Client: A tyrosine on a β-strand sits amid the site I'm asking about, on a Nudix hydrolase domain-containing protein from Deinococcus.

The target is: MHTDEQTLPATYQVGVFALIRNRDAYLIVQPRQPLLPGGRQGLPGLLLGGSSGLNLVEMNLRRVVREQVKLVVSDLKLVGSHASRSPQDSGADARLNLIFGTEYSAGILDPNPEQVAAADWIPRTELLEPGAYPEWLAAAVRDFETTQAAAAPAEPAPSRLRFGRRR

The starting minibinder, of 71 residues, is: MTIEFIVRVGNGTLRVRLSEEFLRRPEAEVMREVERQMREQGASKEEIDIAQALVKLFREHPEIAVPGLRQ

Backbone model:
Amino acid sequence: MHTDEQTLPATYQVGVFALIRNRDAYLIVQPRQPLLPGGRQGLPGLLLGGSSGLNLVEMNLRRVVREQVKLVVSDLKLVGSHASRSPQDSGADARLNLIFGTEYSAGILDPNPEQVAAADWIPRTELLEPGAYPEWLAAAVRDFETTQAAAAPAEPAPSRLRFGRRR
Amino acid sequence: MTIEFIVRVGNGTLRVRLSEEFLRRPEAEVMREVERQMREQGASKEEIDIAQALVKLFREHPEIAVPGLRQ
Repeated sequence: MHTDEQTLPATYQVGVFALIRNRDAYLIVQPRQPLLPGGRQGLPGLLLGGSSGLNLVEMNLRRVVREQVKLVVSDLKLVGSHASRSPQDSGADARLNLIFGTEYSAGILDPNPEQVAAADWIPRTELLEPGAYPEWLAAAVRDFETTQAAAAPAEPAPSRLRFGRRR
Repeated sequence: MTIEFIVRVGNGTLRVRLSEEFLRRPEAEVMREVERQMREQGASKEEIDIAQALVKLFREHPEIAVPGLRQ
């Protein structure tokens, strides 16, 4: 290319996944078709691309969460990402995986057996133990919790802790 | 050198072109330029977020965009 010499193309297929928090635990699934590194363990989610003209991450990810585990979640916030390096032979096959943090809102956990072999709420302390889970997962949990801490009030309200008032 | 980040989303392909020099600017400046280029392509908020996440990963791991890094 004479006008943009040294332009290097880098092509990515996109996967989107939900990191769903319920109190001090996160939902971990064993998908029938794993899309994330780390073997059996994953998050509810899907690959974007090739499908109909629906490009809305929020709508597709909420639909898949309901289809795979029967849950309703709150707002989605991008809290983690990772990519695999492209094989030289197929430079269009690289994967960008996006992890969206969210809160459990409603529903009874009920893994859809056609898509998910198992699903469990895993305590945050277990997820953060070194070597227990893939690093991309621990990193996403830490990033989500950092984001949530930044949004919280800087100090507790003293009136909620004042003596002489019952809650 | 210019890196063309190509993201396949749905039926579309989104492109962001950034020089290596520009990628070393403060993150806020880089992400504003990514957003500008994506808006010129009619990208949605979600598509902008995707492109920004990719560029952030590249800033942390430049080998992502270099052909030939394999397995």

How do they meet?

Consultant: Structures and outcomes alike are computer predictions, with binding judged from the modelled interface rather than measured. The binder's first strand pairs with the target's backbone from Q6 to that tyrosine, Y12. Its third helix lies across the target's sheet, and the following loop also reaches Y12. Each candidate carries one swap on the baseline, the best design so far.

Client: What does I6→L do in the first strand?

Consultant: Predicted binding is reduced. Isoleucine rests against target P9 and T11 while its backbone pairs with A10 and Y12. The leucine candidate has no reliable placement, so I can only infer that a β-branched side chain supports this strand better.

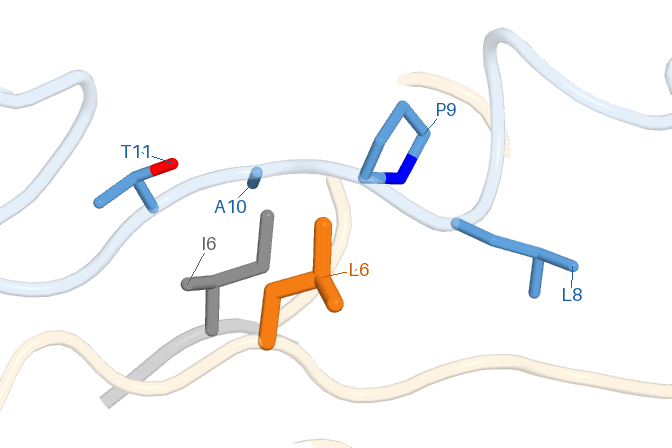
I6→L beside target L8, P9, A10 and T11, with the old side chain gray, the new one orange and target residues blue. Dashes in these pictures mark polar contacts in a single prediction; the discussion ignores those that don't recur across predictions.

Client: And A65→Q, in the loop after the third helix?

Consultant: The calculation strongly disfavors it. Alanine just grazes target L8, P9, A10 and Y12, and with glutamine the complex is uncertain. A long polar side chain may not fit there.

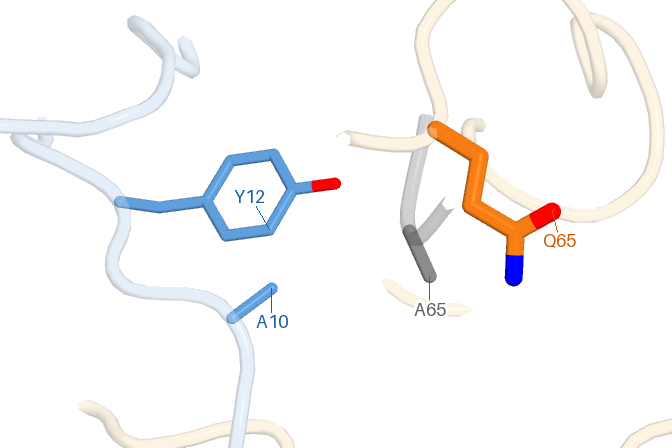
A65→Q near target A10 and Y12.

Client: What about G68→I, further along?

Consultant: Predicted binding falls sharply. Glycine makes no lasting target contact and the candidate cannot be placed confidently, so contacts don't explain this. The loop may need backbone angles that isoleucine resists.

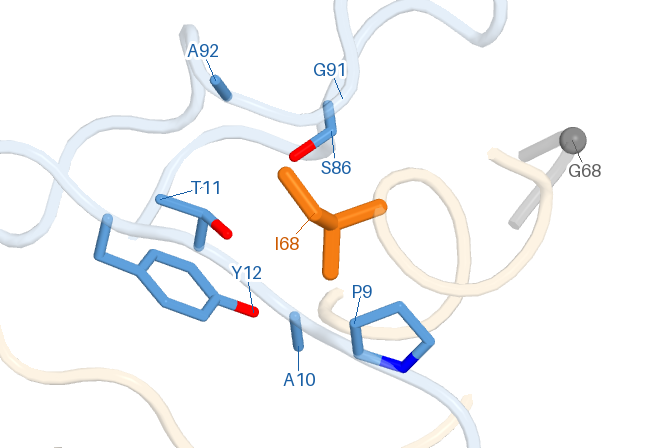
G68→I laid onto the baseline's pose, near target P9 to Y12, S86, G91 and A92.

Client: How does E46→D fare in the third helix?

Consultant: It is heavily disfavored by the calculation. Glutamate lies against target L56 and V57 and hydrogen-bonds to the backbone of V57 and E58, despite E58's like charge. Aspartate yields no dependable pose. It keeps the charge but is a carbon shorter, so reach probably matters.

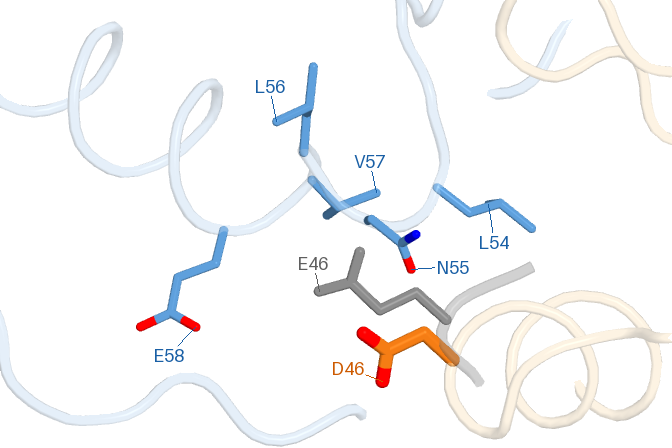
E46→D beside target L56, V57 and E58.

Client: L54→E, on the same helix?

Consultant: Predicted binding is greatly reduced, and the arrangement becomes uncertain. Leucine sits against target Y12 and L96, a hydrophobic patch where burying a carboxylate would likely be costly.

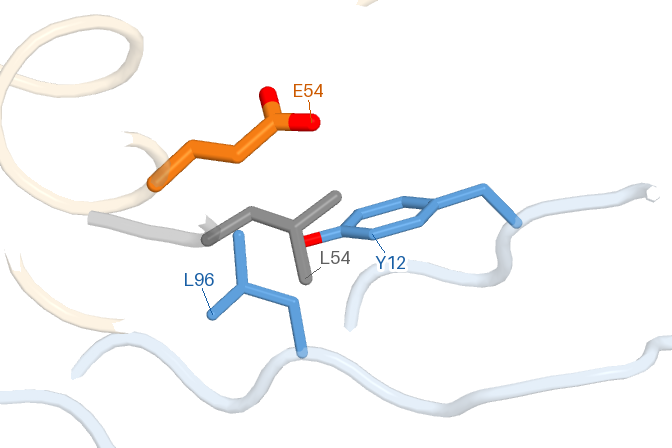
L54→E with target Y12 and L96.

Client: Back on the strand, what comes of E4→R?

Consultant: The calculation disfavors it. Glutamate pairs with target L8 and A10 through backbone atoms, which arginine also has. With no trustworthy pose for the candidate, the contacts leave the loss unexplained.

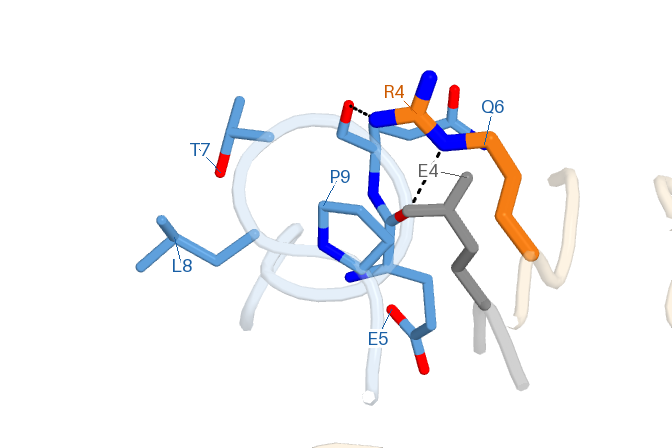
E4→R alongside target E5 to P9.

Client: And P67→F in the loop?

Consultant: Predicted binding drops. Proline has no consistent target contact here, and phenylalanine leaves the complex poorly defined. Proline's ring may help by restraining the loop.

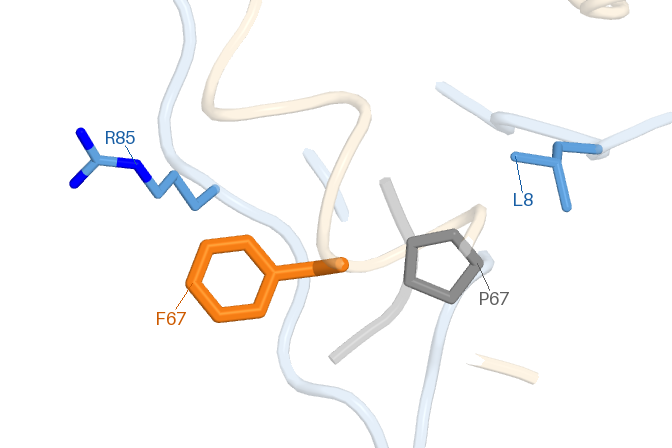
P67→F laid onto the baseline's pose, near target L8 and R85.

Client: What happens with A65→S?

Consultant: It is strongly disfavored by the calculation. Alanine's light touch around target A10 and Y12 gives way to an unsettled pose, although serine adds only a hydroxyl. Together with glutamine, this suggests the position needs to be both small and nonpolar.

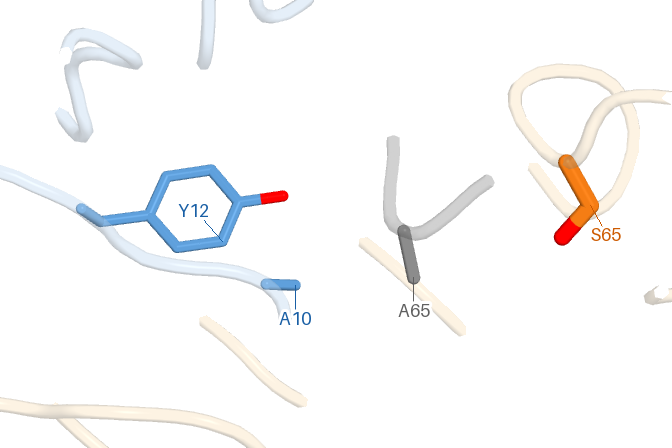
A65→S laid onto the baseline's pose, beside target A10 and Y12.

Client: How about L57→V in the third helix?

Consultant: Predicted binding is greatly improved, and this becomes the baseline. Valine keeps leucine's contacts with target S81 and H82 and adds A83 and L96, perhaps because a shorter side chain lets the helix settle closer. Elsewhere, binder F5 meets target A10, binder I64 meets target S84, and binder A65 gains a backbone hydrogen bond to target R85. The strand gives up packing against target T7 and P9, and binder G10 loses its bond to target G50.

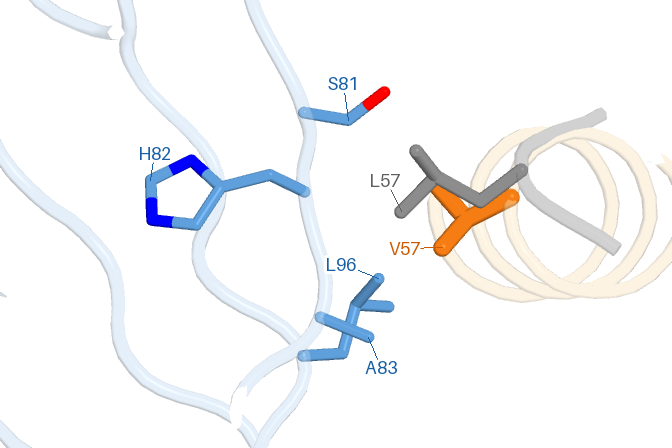
L57→V among target S81, H82, A83 and L96.

Client: What does G10→F do, just past the first strand?

Consultant: It reduces predicted binding. Glycine only brushes target L48, G50 and S51. Phenylalanine presses against target L48 and L56, but binder E46 loses its hydrogen bond to target E58's backbone. The ring may disturb that neighboring anchor.

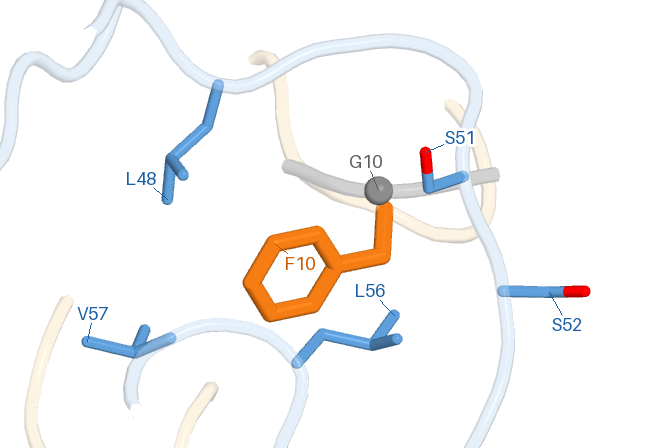
G10→F near target L48, S51, L56 and V57.

Client: And D49→M in the third helix?

Consultant: The calculation favors it, so it joins L57→V in the baseline. Aspartate has no stable partner on the target, whereas methionine reaches target L78 and F100. A flexible nonpolar chain plausibly covers a patch that a short acid cannot use.

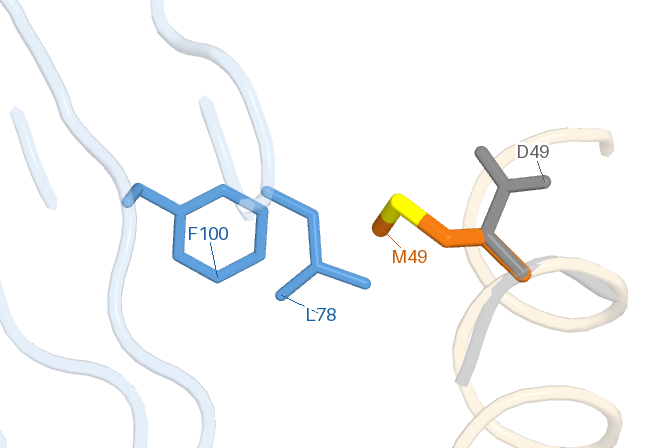
D49→M with target L78 and F100.

Client: I3→M, early in the strand?

Consultant: Predicted binding is reduced. Isoleucine's contact with target L8 disappears, as do binder M1's contact there and binder T2's backbone bonds to target Q6 and L8. Binder E4 and I6 pick up target P9, but the strand's tip seems to fray without the β-branched residue.

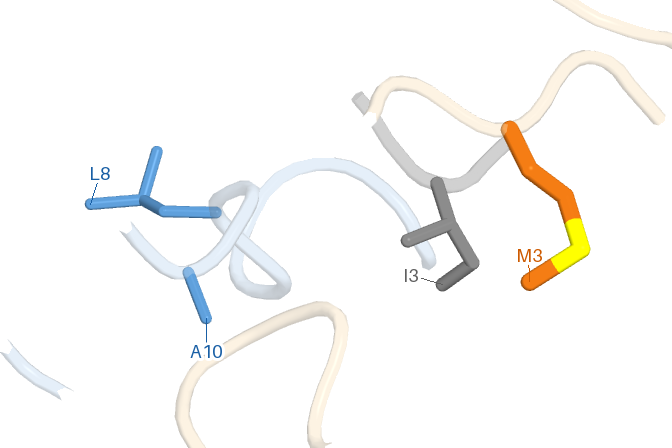
I3→M near target L8 and A10.

Client: What about I6→N?

Consultant: This swap is disfavored by the calculation. Asparagine still touches target T11 and pairs with Y12, but a different hydrogen bond to A10's backbone replaces the strand pairing there. Binder F5 loses target A10, and binder V57 loses target A83 and L96. Like leucine, asparagine lacks β-branching, which may be their shared problem.

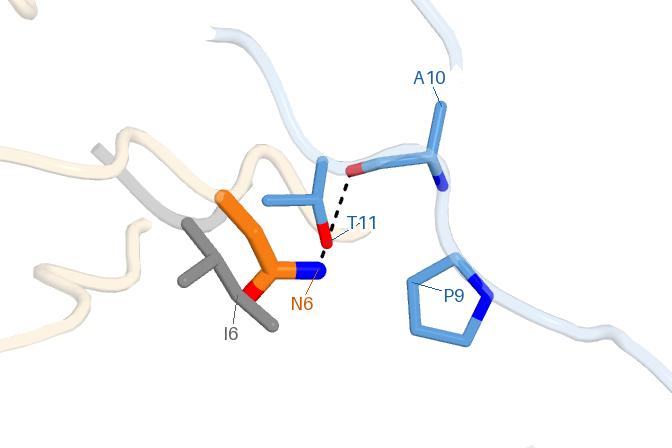
I6→N beside target P9, A10 and T11.

Client: How does A53→Q do in the third helix?

Consultant: Predicted binding is essentially unchanged, so the baseline keeps alanine. Glutamine turns glancing contacts with target L78, S81 and L98 into packing and hydrogen-bonds to S81, but binder I50 loses target L98. Gain and loss may cancel.

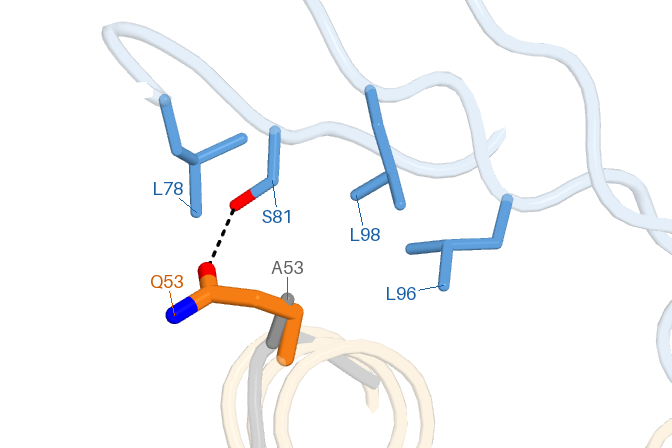
A53→Q among target L78, S81, L96 and L98.

Client: And V9→I, at the strand's end?

Consultant: The calculation has no clear preference, and valine stays. It nestles against target V14 and L48, while isoleucine merely skims V14 and G49. That packing apparently counts for little.

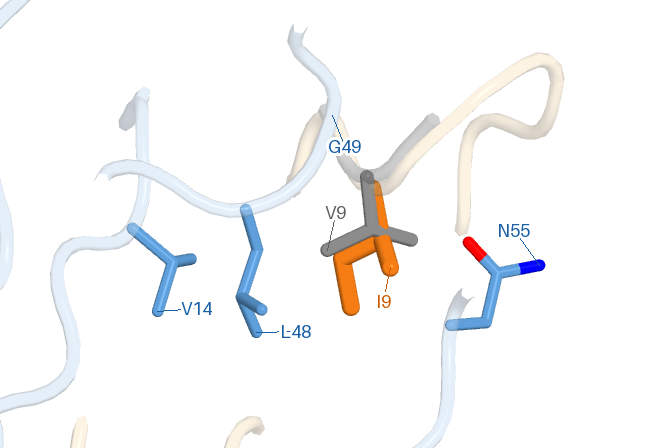
V9→I near target V14, L48, G49 and N55.

Client: What comes of P67→D?

Consultant: Predicted binding declines. In this baseline proline lightly touches target R85, and aspartate finds no steady partner. The binder shifts, losing M1's packing against target L8 and T2's backbone bonds to target Q6 and L8.

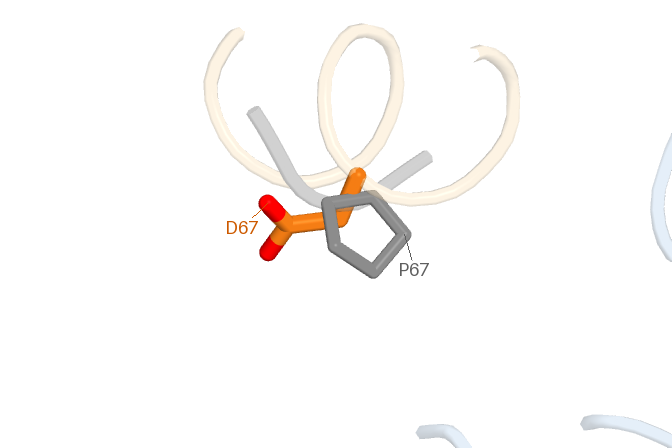
P67→D, with the old binder laid onto the new pose.

Client: And P67→G?

Consultant: The calculation disfavors it strongly. Glycine just grazes target A10, the binder again shifts, and the same strand-tip contacts vanish. Since aromatic, acidic and flexible replacements all fare worse, proline's rigidity is probably what counts.

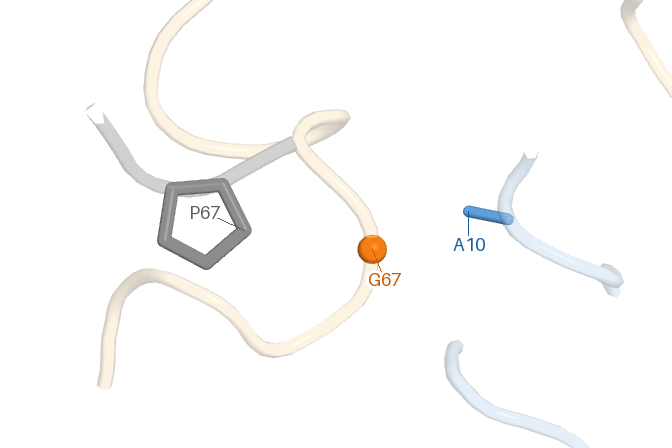
P67→G near target A10, with the old binder laid onto the new pose.

Client: What does L54→A do?

Consultant: Predicted binding improves, and the swap enters the baseline. Alanine keeps the contact with target Y12 and gives up L96, which binder V57 also covers. Contacts alone don't explain the gain, but less bulk may let the helix seat better, without the charge that glutamate brings.

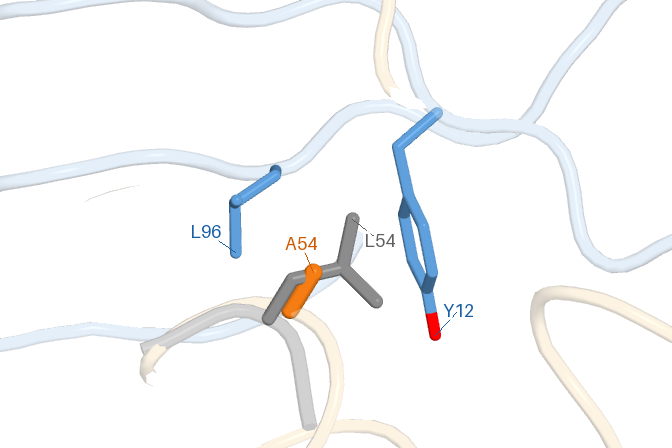
L54→A with target Y12 and L96.

Client: Which design ranks best overall?

Consultant: D49→M/L54→A/L57→V, with a confidently modelled interface and predicted binding far better than at the start.

Its sequence is: MTIEFIVRVGNGTLRVRLSEEFLRRPEAEVMREVERQMREQGASKEEIMIAQAAVKVFREHPEIAVPGLRQ

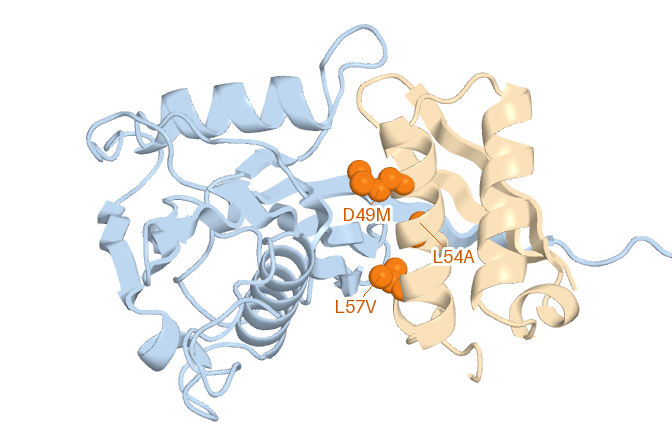
The final complex, with the target pale blue, the binder pale orange and the side chains of D49→M/L54→A/L57→V as orange spheres.

Client: So what does this target want from a binder?

Consultant: The predictions favor a strand whose T2, E4, I6 and R8 pair with the target's backbone from Q6 to Y12, with β-branched isoleucines at binder positions 3 and 6. On the helix, they favor glutamate at 46 to reach the backbone of target V57 and E58, and methionine at 49 for target L78 and F100. Compact nonpolar residues rank best further along: alanine at 54 against target Y12, and valine at 57 against target S81 to A83 and L96. The binder's loop does best keeping A65, P67 and G68.

They argue against an acid at binder position 54, a shorter one at 46, polar residues at 65, arginine at 4 and phenylalanine at 10. New contacts need not improve predicted binding when they come at the expense of existing ones.